A methionine at the very start of the chain marks this site on the target, a bacterial DUF5615 domain-containing protein. The binder is an antibody Fv. None of the binders here has been made or tested, so all structures and binding effects are predictions.

Target sequence: MRILLDENVDRRLKRDFTGGHEVVTVAEAGWVGKSNGEFLKLAEREFDVLLSTDKGIPHQQNLSGFDLTVLLLRARSNAYEDLAPLMDEVNAALESVESGTVVRISSDR

Starting design: VH: QVQLQQPGAELVKPGASVKLSCKASGYTFTSYPMHWVKQRPGRGLEWIGRINTYNGKAKYNEKFKSKATLTVDKPSSTAYMQLSSLTSEDSAVYYCARMPVIEIGRTDYWGQGTTLTVSS VL: QAVVTQESALTTSPGETVTLTCRSSTGPIGLGILANWVQEKPDHLFTGLIGGTNIRDPGVPARFSGSLIGDKAALTITGAQTEDEAIYFCALYYSKRFVFGGGTKLTVL

Predicted complex (target, then binder):
């Protein structure tokens, strides 16, 4: 699948994806500084999945109309060391993602 | 090097079904969707649909929803399109294509096409 | 039911600048509708030229450029060459779907 890493997601997470995905950062796409509304429309056009830590996305936007799945990570911080342990769960979730949904993945389990 | 390999020709009878293949090489097959396109002489190109090569979910042009079924075989890096209840209207060249739209440094790749002839 | 309209044929000469246009029946291009340009040469040889309305594919000669002119997408060939004689398709992209135009036959005499 084509996966977009949100601006606040450490690019080193690219190496932790399994299953043969194309993983692109917001910086690589040239979309740094977009509003959430603009950003989600751009992401929907060419990506299947958005990986983000911005818990505001589900509250600010109606995702049910988007052909996009959002994986929302919650950890102690956005540091790689805190996000990387969630990647086993991210890779498992990628097996059954549905368009227009938010999948929440947390280290508080 | 990216390649999309298709059989050159298929000859089938009206009312039959056919399964056209598209074997990908030179990239990670599951990373990109696969598109299918129909070309009839003098009629330009028609988009049939696309398939998510990772999870097998497809989206179709409404015109083709009852005609075409898109599938993938991940181990062989092969996409398939089955066309059902064939008529002379289905005689065309069919392409598989990897067509990223918003990506710097990406290139469209097209198969050579399969010429399907529906003849009694 | 979108209809994509292109000139059926255009004639130019080596060294001349020629512009091919693409119009959508559903609204202006660039308001959530993107244009790709694809070249067809004999024996069904397809080459991508332009994606995202104005992004030249790698290895495509600099004489090819994509733009918006009013409500239409445009492919401009600055200094046409004899090898540019081909059929040029506009492919409109929206919501992960494509709609193709009928193609423009470019003759270079």

Binder residues are marked HC (heavy chain) or LC (light chain) and numbered sequentially along each chain. Unmarked residues belong to the target.

Round 1. HC N55, in CDR-H2, only grazes the target's M1. Is complex formation predicted to be favoured or disfavoured by HC N55L?

Result: Favoured. Leucine packs against M1, probably because a nonpolar side chain suits methionine better than an amide does. The mutation joins the running best.

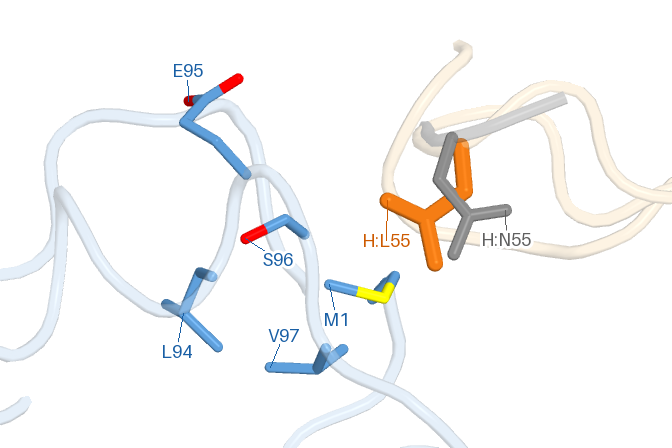
HC N55L near M1 and L94 to V97, with the old side chain gray, the new one orange and target residues blue. Only one of the repeated predictions is pictured each time, with dashes for its possible hydrogen bonds; the discussion ignores those that don't recur across predictions.

Round 2. In the running best, HC K59 of CDR-H2 scarcely reaches D67. True or false: the HC K59R variant is predicted to bind less tightly.

Result: False; predicted binding is roughly equal. Arginine forms a salt bridge with D67, but either positive residue seems adequate. Lysine stays.

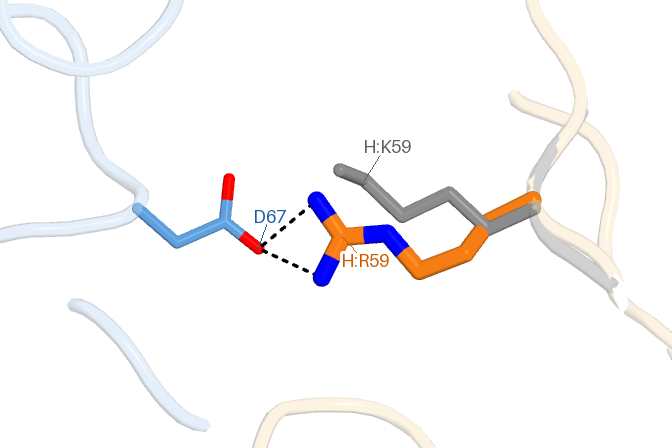
HC K59R beside the target's D67.

Round 3. HC N52, in CDR-H2, rests against M1. Would HC N52V be a step backward?

Result: Yes, predicted binding worsens. Valine still contacts M1, and HC T30 gains a hydrogen bond to the G19 backbone, so the contacts do not explain the loss. Asparagine stays.

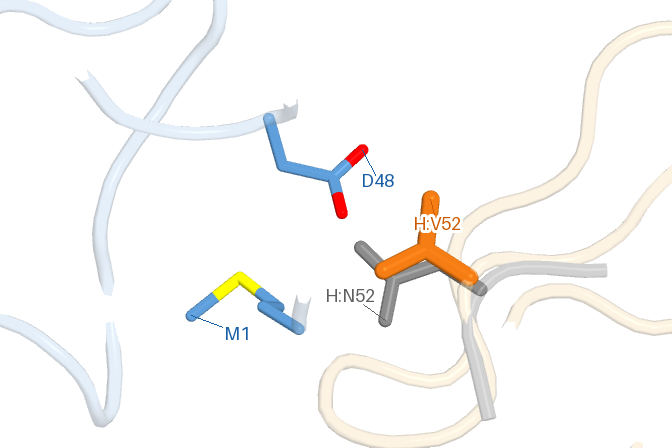
HC N52V with the target's M1 and D48.

Round 4. LC K96, in CDR-L3, hydrogen-bonds to the backbones of E44, F47 and D67, lies against R45 and D67, and forms a salt bridge with D67. Does LC K96H favour or disfavour the modelled complex?

Result: Neither; formation is essentially unaffected. Histidine keeps only the E44 hydrogen bond, but its packing against E44 and D67 may compensate. Lysine is retained.

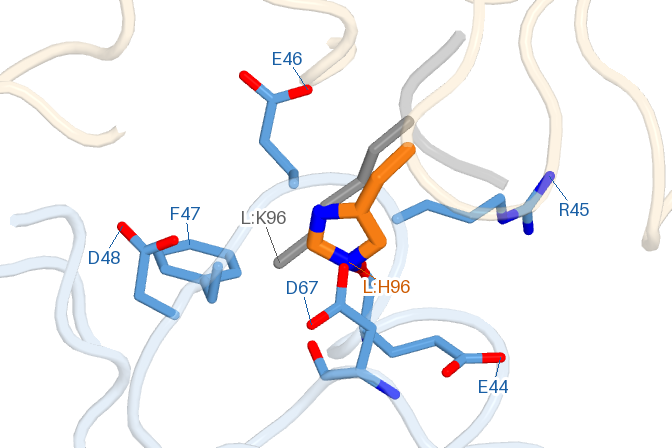
LC K96H with the target's E44 to D48 and D67.

Round 5. HC Y54, in CDR-H2, nestles among M1, H21 and E95 and hydrogen-bonds to E95. True or false: HC Y54L weakens predicted binding.

Result: True, and by a wide margin. The variant cannot be placed reliably on the target and is dropped. Leucine probably cannot replace the ring's broad, flat surface.

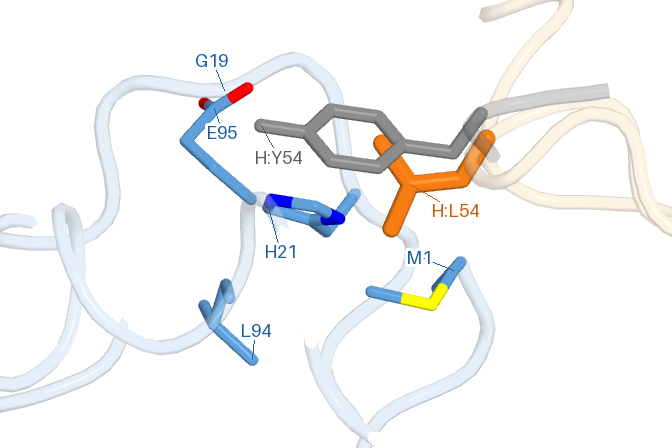
HC Y54L laid onto the earlier design's pose, near M1, H21 and E95.

Round 6. HC S31, in CDR-H1, shares a backbone hydrogen bond with G20 and touches H21 and E22. Would HC S31L set this binder back?

Result: Yes, computed binding worsens. Leucine contacts M1, H21 and E22, but the G20 bond disappears. HC T28 and HC T30 also lose G20, and HC Y32 loses its packing against E22. The extra bulk seems to displace the loop, and serine stays.

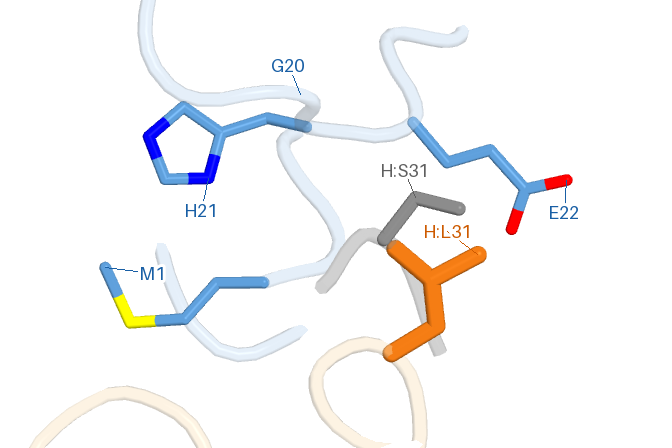
HC S31L with the target's M1 and G20 to E22.

Round 7. HC P33, in CDR-H1, just brushes R2. Is complex formation expected to be favoured or disfavoured by HC P33G?

Result: Strongly disfavoured. No dependable binding arrangement emerges, and proline is kept. With so little direct contact, its likely role is to shape the loop.

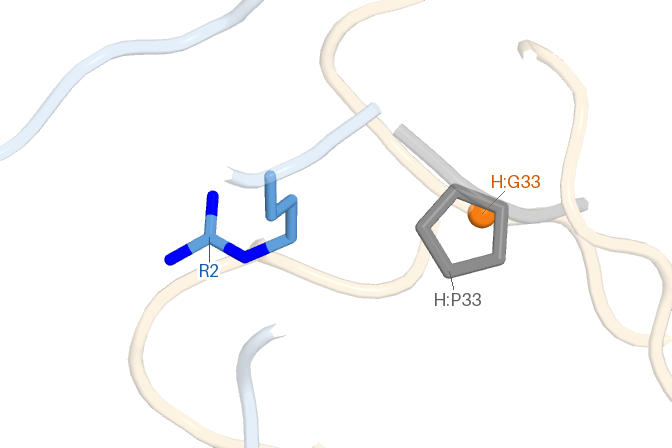
HC P33G laid onto the earlier design's pose, beside R2.

Round 8. HC L55 sits against M1. True or false: the HC L55Y variant is modelled to bind less tightly than the running best.

Result: True, far less tightly. Its position on the target becomes uncertain, perhaps because tyrosine is too large for a space that suits leucine. Leucine remains.

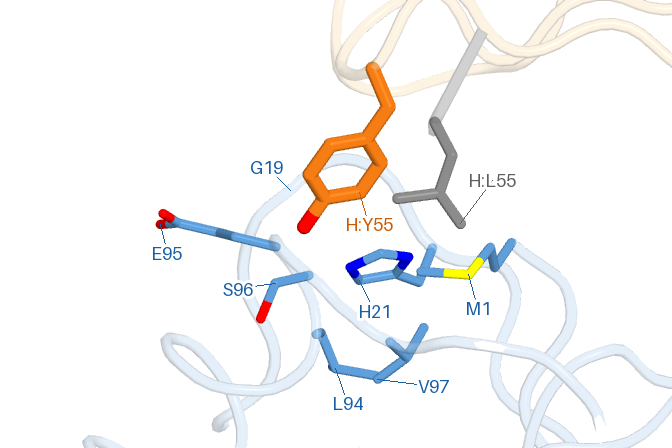
HC L55Y among the target's M1, H21 and L94 to V97.

Round 9. Return to HC P33 and its faint contact with R2. Would HC P33V be a step backward?

Result: Yes, predicted binding worsens sharply. Again there is no trustworthy placement, and proline stays. Neither glycine nor valine can substitute, suggesting that proline's backbone constraint is what matters.

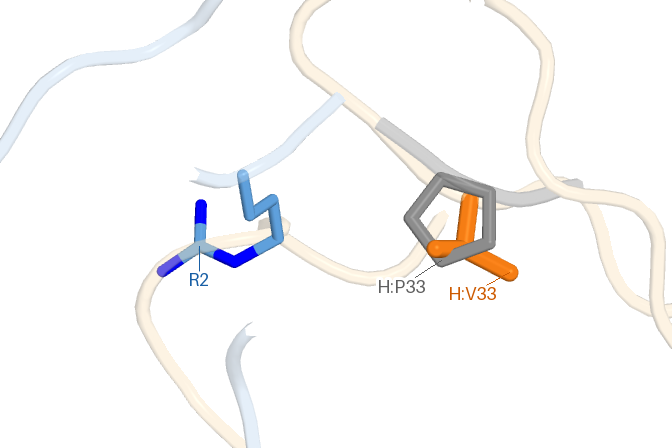
HC P33V laid onto the earlier design's pose, beside R2.

Round 10. HC T30, in CDR-H1, hydrogen-bonds to the backbones of M1 and G20. Does HC T30M favour or disfavour the predicted complex?

Result: It strongly disfavours it. The M1 bond survives, but the G20 bond goes. HC S31 also loses its backbone bond to G20 and its contact with H21, while HC Y32 leaves R2. Threonine, which stays, probably anchors the loop through its hydroxyl.

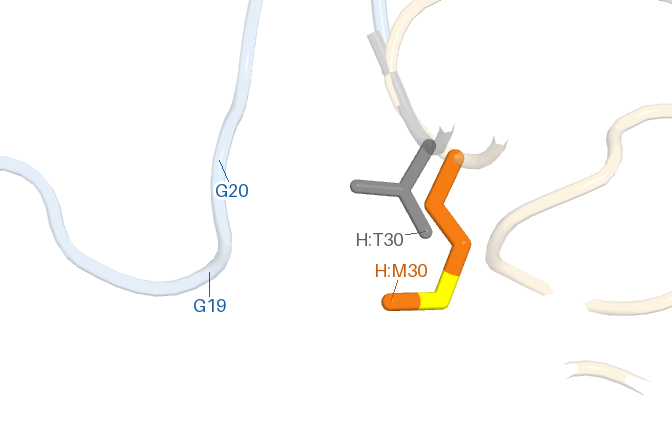
HC T30M beside the target's G19 and G20.

Round 11. LC Y93, in CDR-L3, lies against R45 and hydrogen-bonds to its backbone. True or false: LC Y93R lowers predicted affinity.

Result: True. Both contacts persist, so they do not account for the drop, though placing a positive charge beside R45 might. Tyrosine is kept.

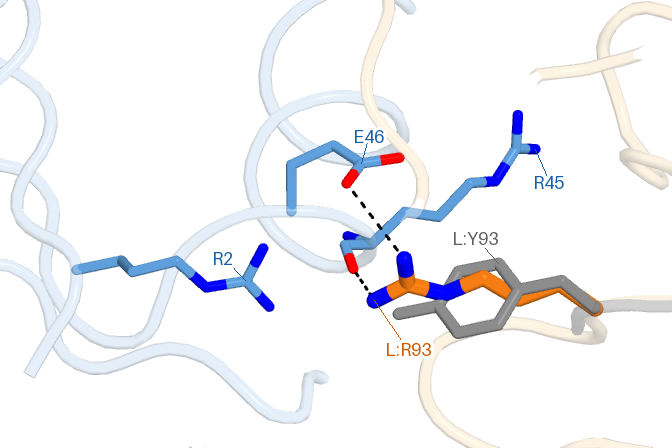
LC Y93R with the target's R2, R45 and E46.

Round 12. HC I104, in CDR-H3, skims E28 and A29. Would HC I104Y be a step backward?

Result: No, the prediction is more like standing still. Tyrosine packs against both residues, while LC K96 loses its hydrogen bond to E44. These effects may cancel, and the mutation is not kept.

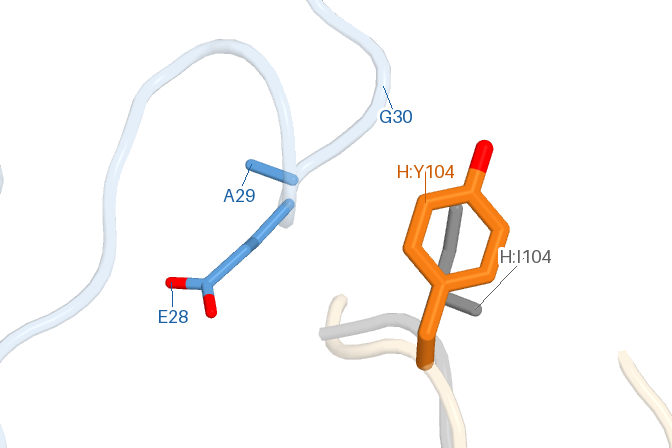
HC I104Y beside the target's E28, A29 and G30.

Round 13. HC I104 therefore still lies at the edge of E28 and A29. Is complex formation predicted to be favoured or disfavoured by HC I104V?

Result: Neither. Valine makes no lasting contact with the target, which suggests that this side chain contributes little in the running best. Isoleucine stays.

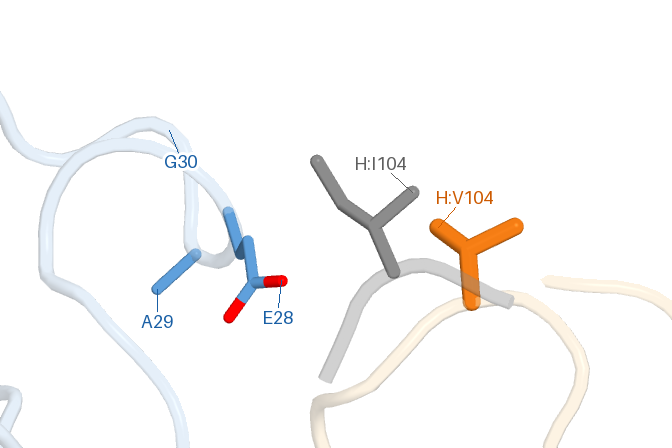
HC I104V beside the target's E28, A29 and G30.

Round 14. LC L34, in CDR-L1, leans on R45. True or false: the LC L34P variant is expected to bind less tightly.

Result: False; predicted binding is roughly equal. Proline also contacts R45, which may be enough, although LC K96 loses its hydrogen bond to F47. The running best is unchanged.

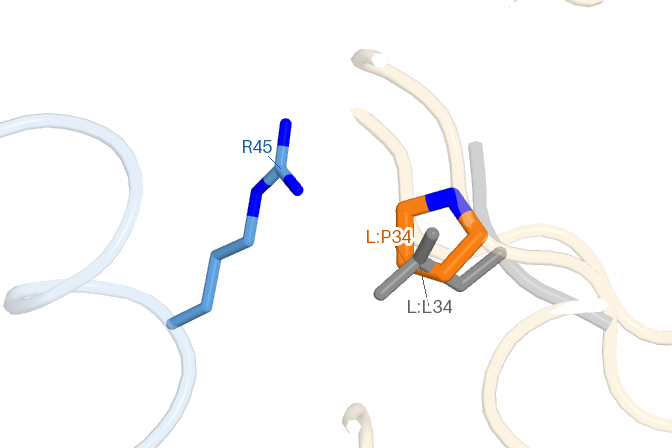
LC L34P beside the target's R45.

Round 15. HC Y54 contacts M1, H21 and E95, with a hydrogen bond to E95. Would HC Y54F set the binder back?

Result: No, it is a predicted step forward. Phenylalanine gives up the hydrogen bond but keeps the packing and adds G19, while HC T30 gains a hydrogen bond to the G19 backbone. Together with the leucine result, this suggests that the ring matters and settles better without its hydroxyl. The mutation is carried forward.

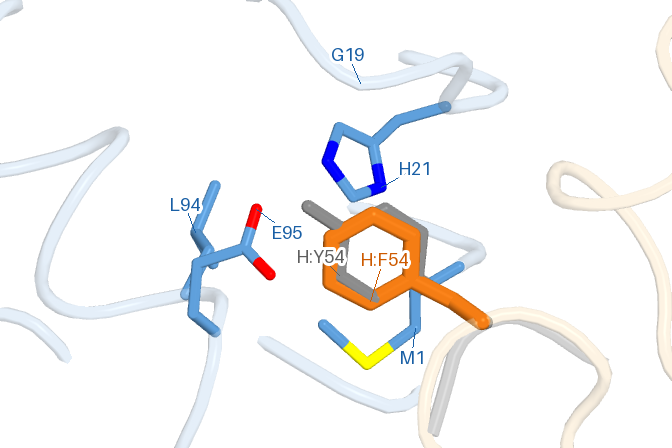
HC Y54F among the target's M1, G19, H21, L94 and E95.

Round 16. HC S31 now hydrogen-bonds to the G20 backbone through both its backbone and its side chain, and touches H21 and E22. Does HC S31A favour or disfavour the modelled complex?

Result: Neither. Alanine keeps the backbone bond and the H21 contact, while HC Y32 trades packing against R2 for a hydrogen bond to E22. Small size appears to matter more than the hydroxyl. Serine stays.

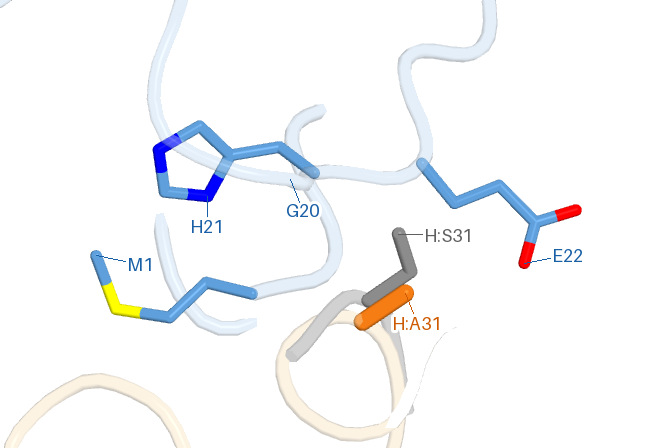
HC S31A with the target's M1 and G20 to E22.

Round 17. LC L31, in CDR-L1, hydrogen-bonds through its backbone to R45. True or false: the LC L31E variant is predicted to bind less tightly than the running best.

Result: False; it is predicted to bind more tightly and is kept. Glutamate hardly contacts R45, so direct contacts do not explain the gain. In CDR-H3, HC I102 now packs against F47 and HC I104 against V24 and E28, while HC E103 loses its salt bridge to R2 but escapes the like charges of E22 and E46. This rearrangement may help, as may longer-range attraction to R45.

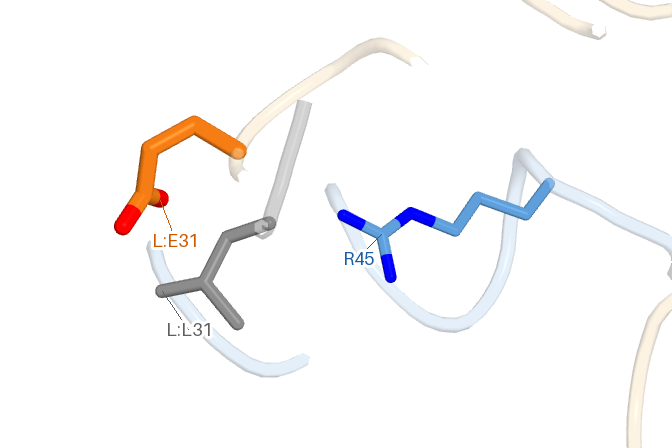
LC L31E beside the target's R45.

The overall best design carries HC N55L, HC Y54F and LC L31E. It is predicted to bind far better than the starting design, with a confidently modelled interface.

Final design: VH: QVQLQQPGAELVKPGASVKLSCKASGYTFTSYPMHWVKQRPGRGLEWIGRINTFLGKAKYNEKFKSKATLTVDKPSSTAYMQLSSLTSEDSAVYYCARMPVIEIGRTDYWGQGTTLTVSS VL: QAVVTQESALTTSPGETVTLTCRSSTGPIGEGILANWVQEKPDHLFTGLIGGTNIRDPGVPARFSGSLIGDKAALTITGAQTEDEAIYFCALYYSKRFVFGGGTKLTVL

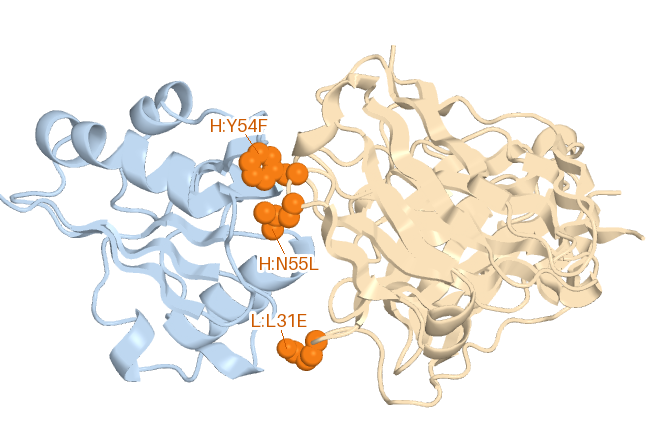
The whole final complex, with the target pale blue, the binder pale orange and side chains that differ from the start as orange spheres.

The predictions favour nonpolar packing around the target's M1, with phenylalanine at HC 54 and leucine at HC 55, alongside the original asparagine at HC 52. Along G19 to E22, they favour a close-fitting CDR-H1 that bonds to the target's backbone: threonine at HC 30, a small residue at HC 31 and proline at HC 33. Near R45 they prefer tyrosine at LC 93 and glutamate at LC 31. Positive side chains face D48 and D67, although HC 59 accepts arginine and LC 96 tolerates histidine. HC 104 and LC 34 also tolerate the replacements tried.

The changes to avoid, by these predictions, are leucine in place of the ring at HC 54, tyrosine at HC 55, valine at HC 52, long side chains at HC 30 or HC 31, loss of the proline at HC 33, and arginine at LC 93.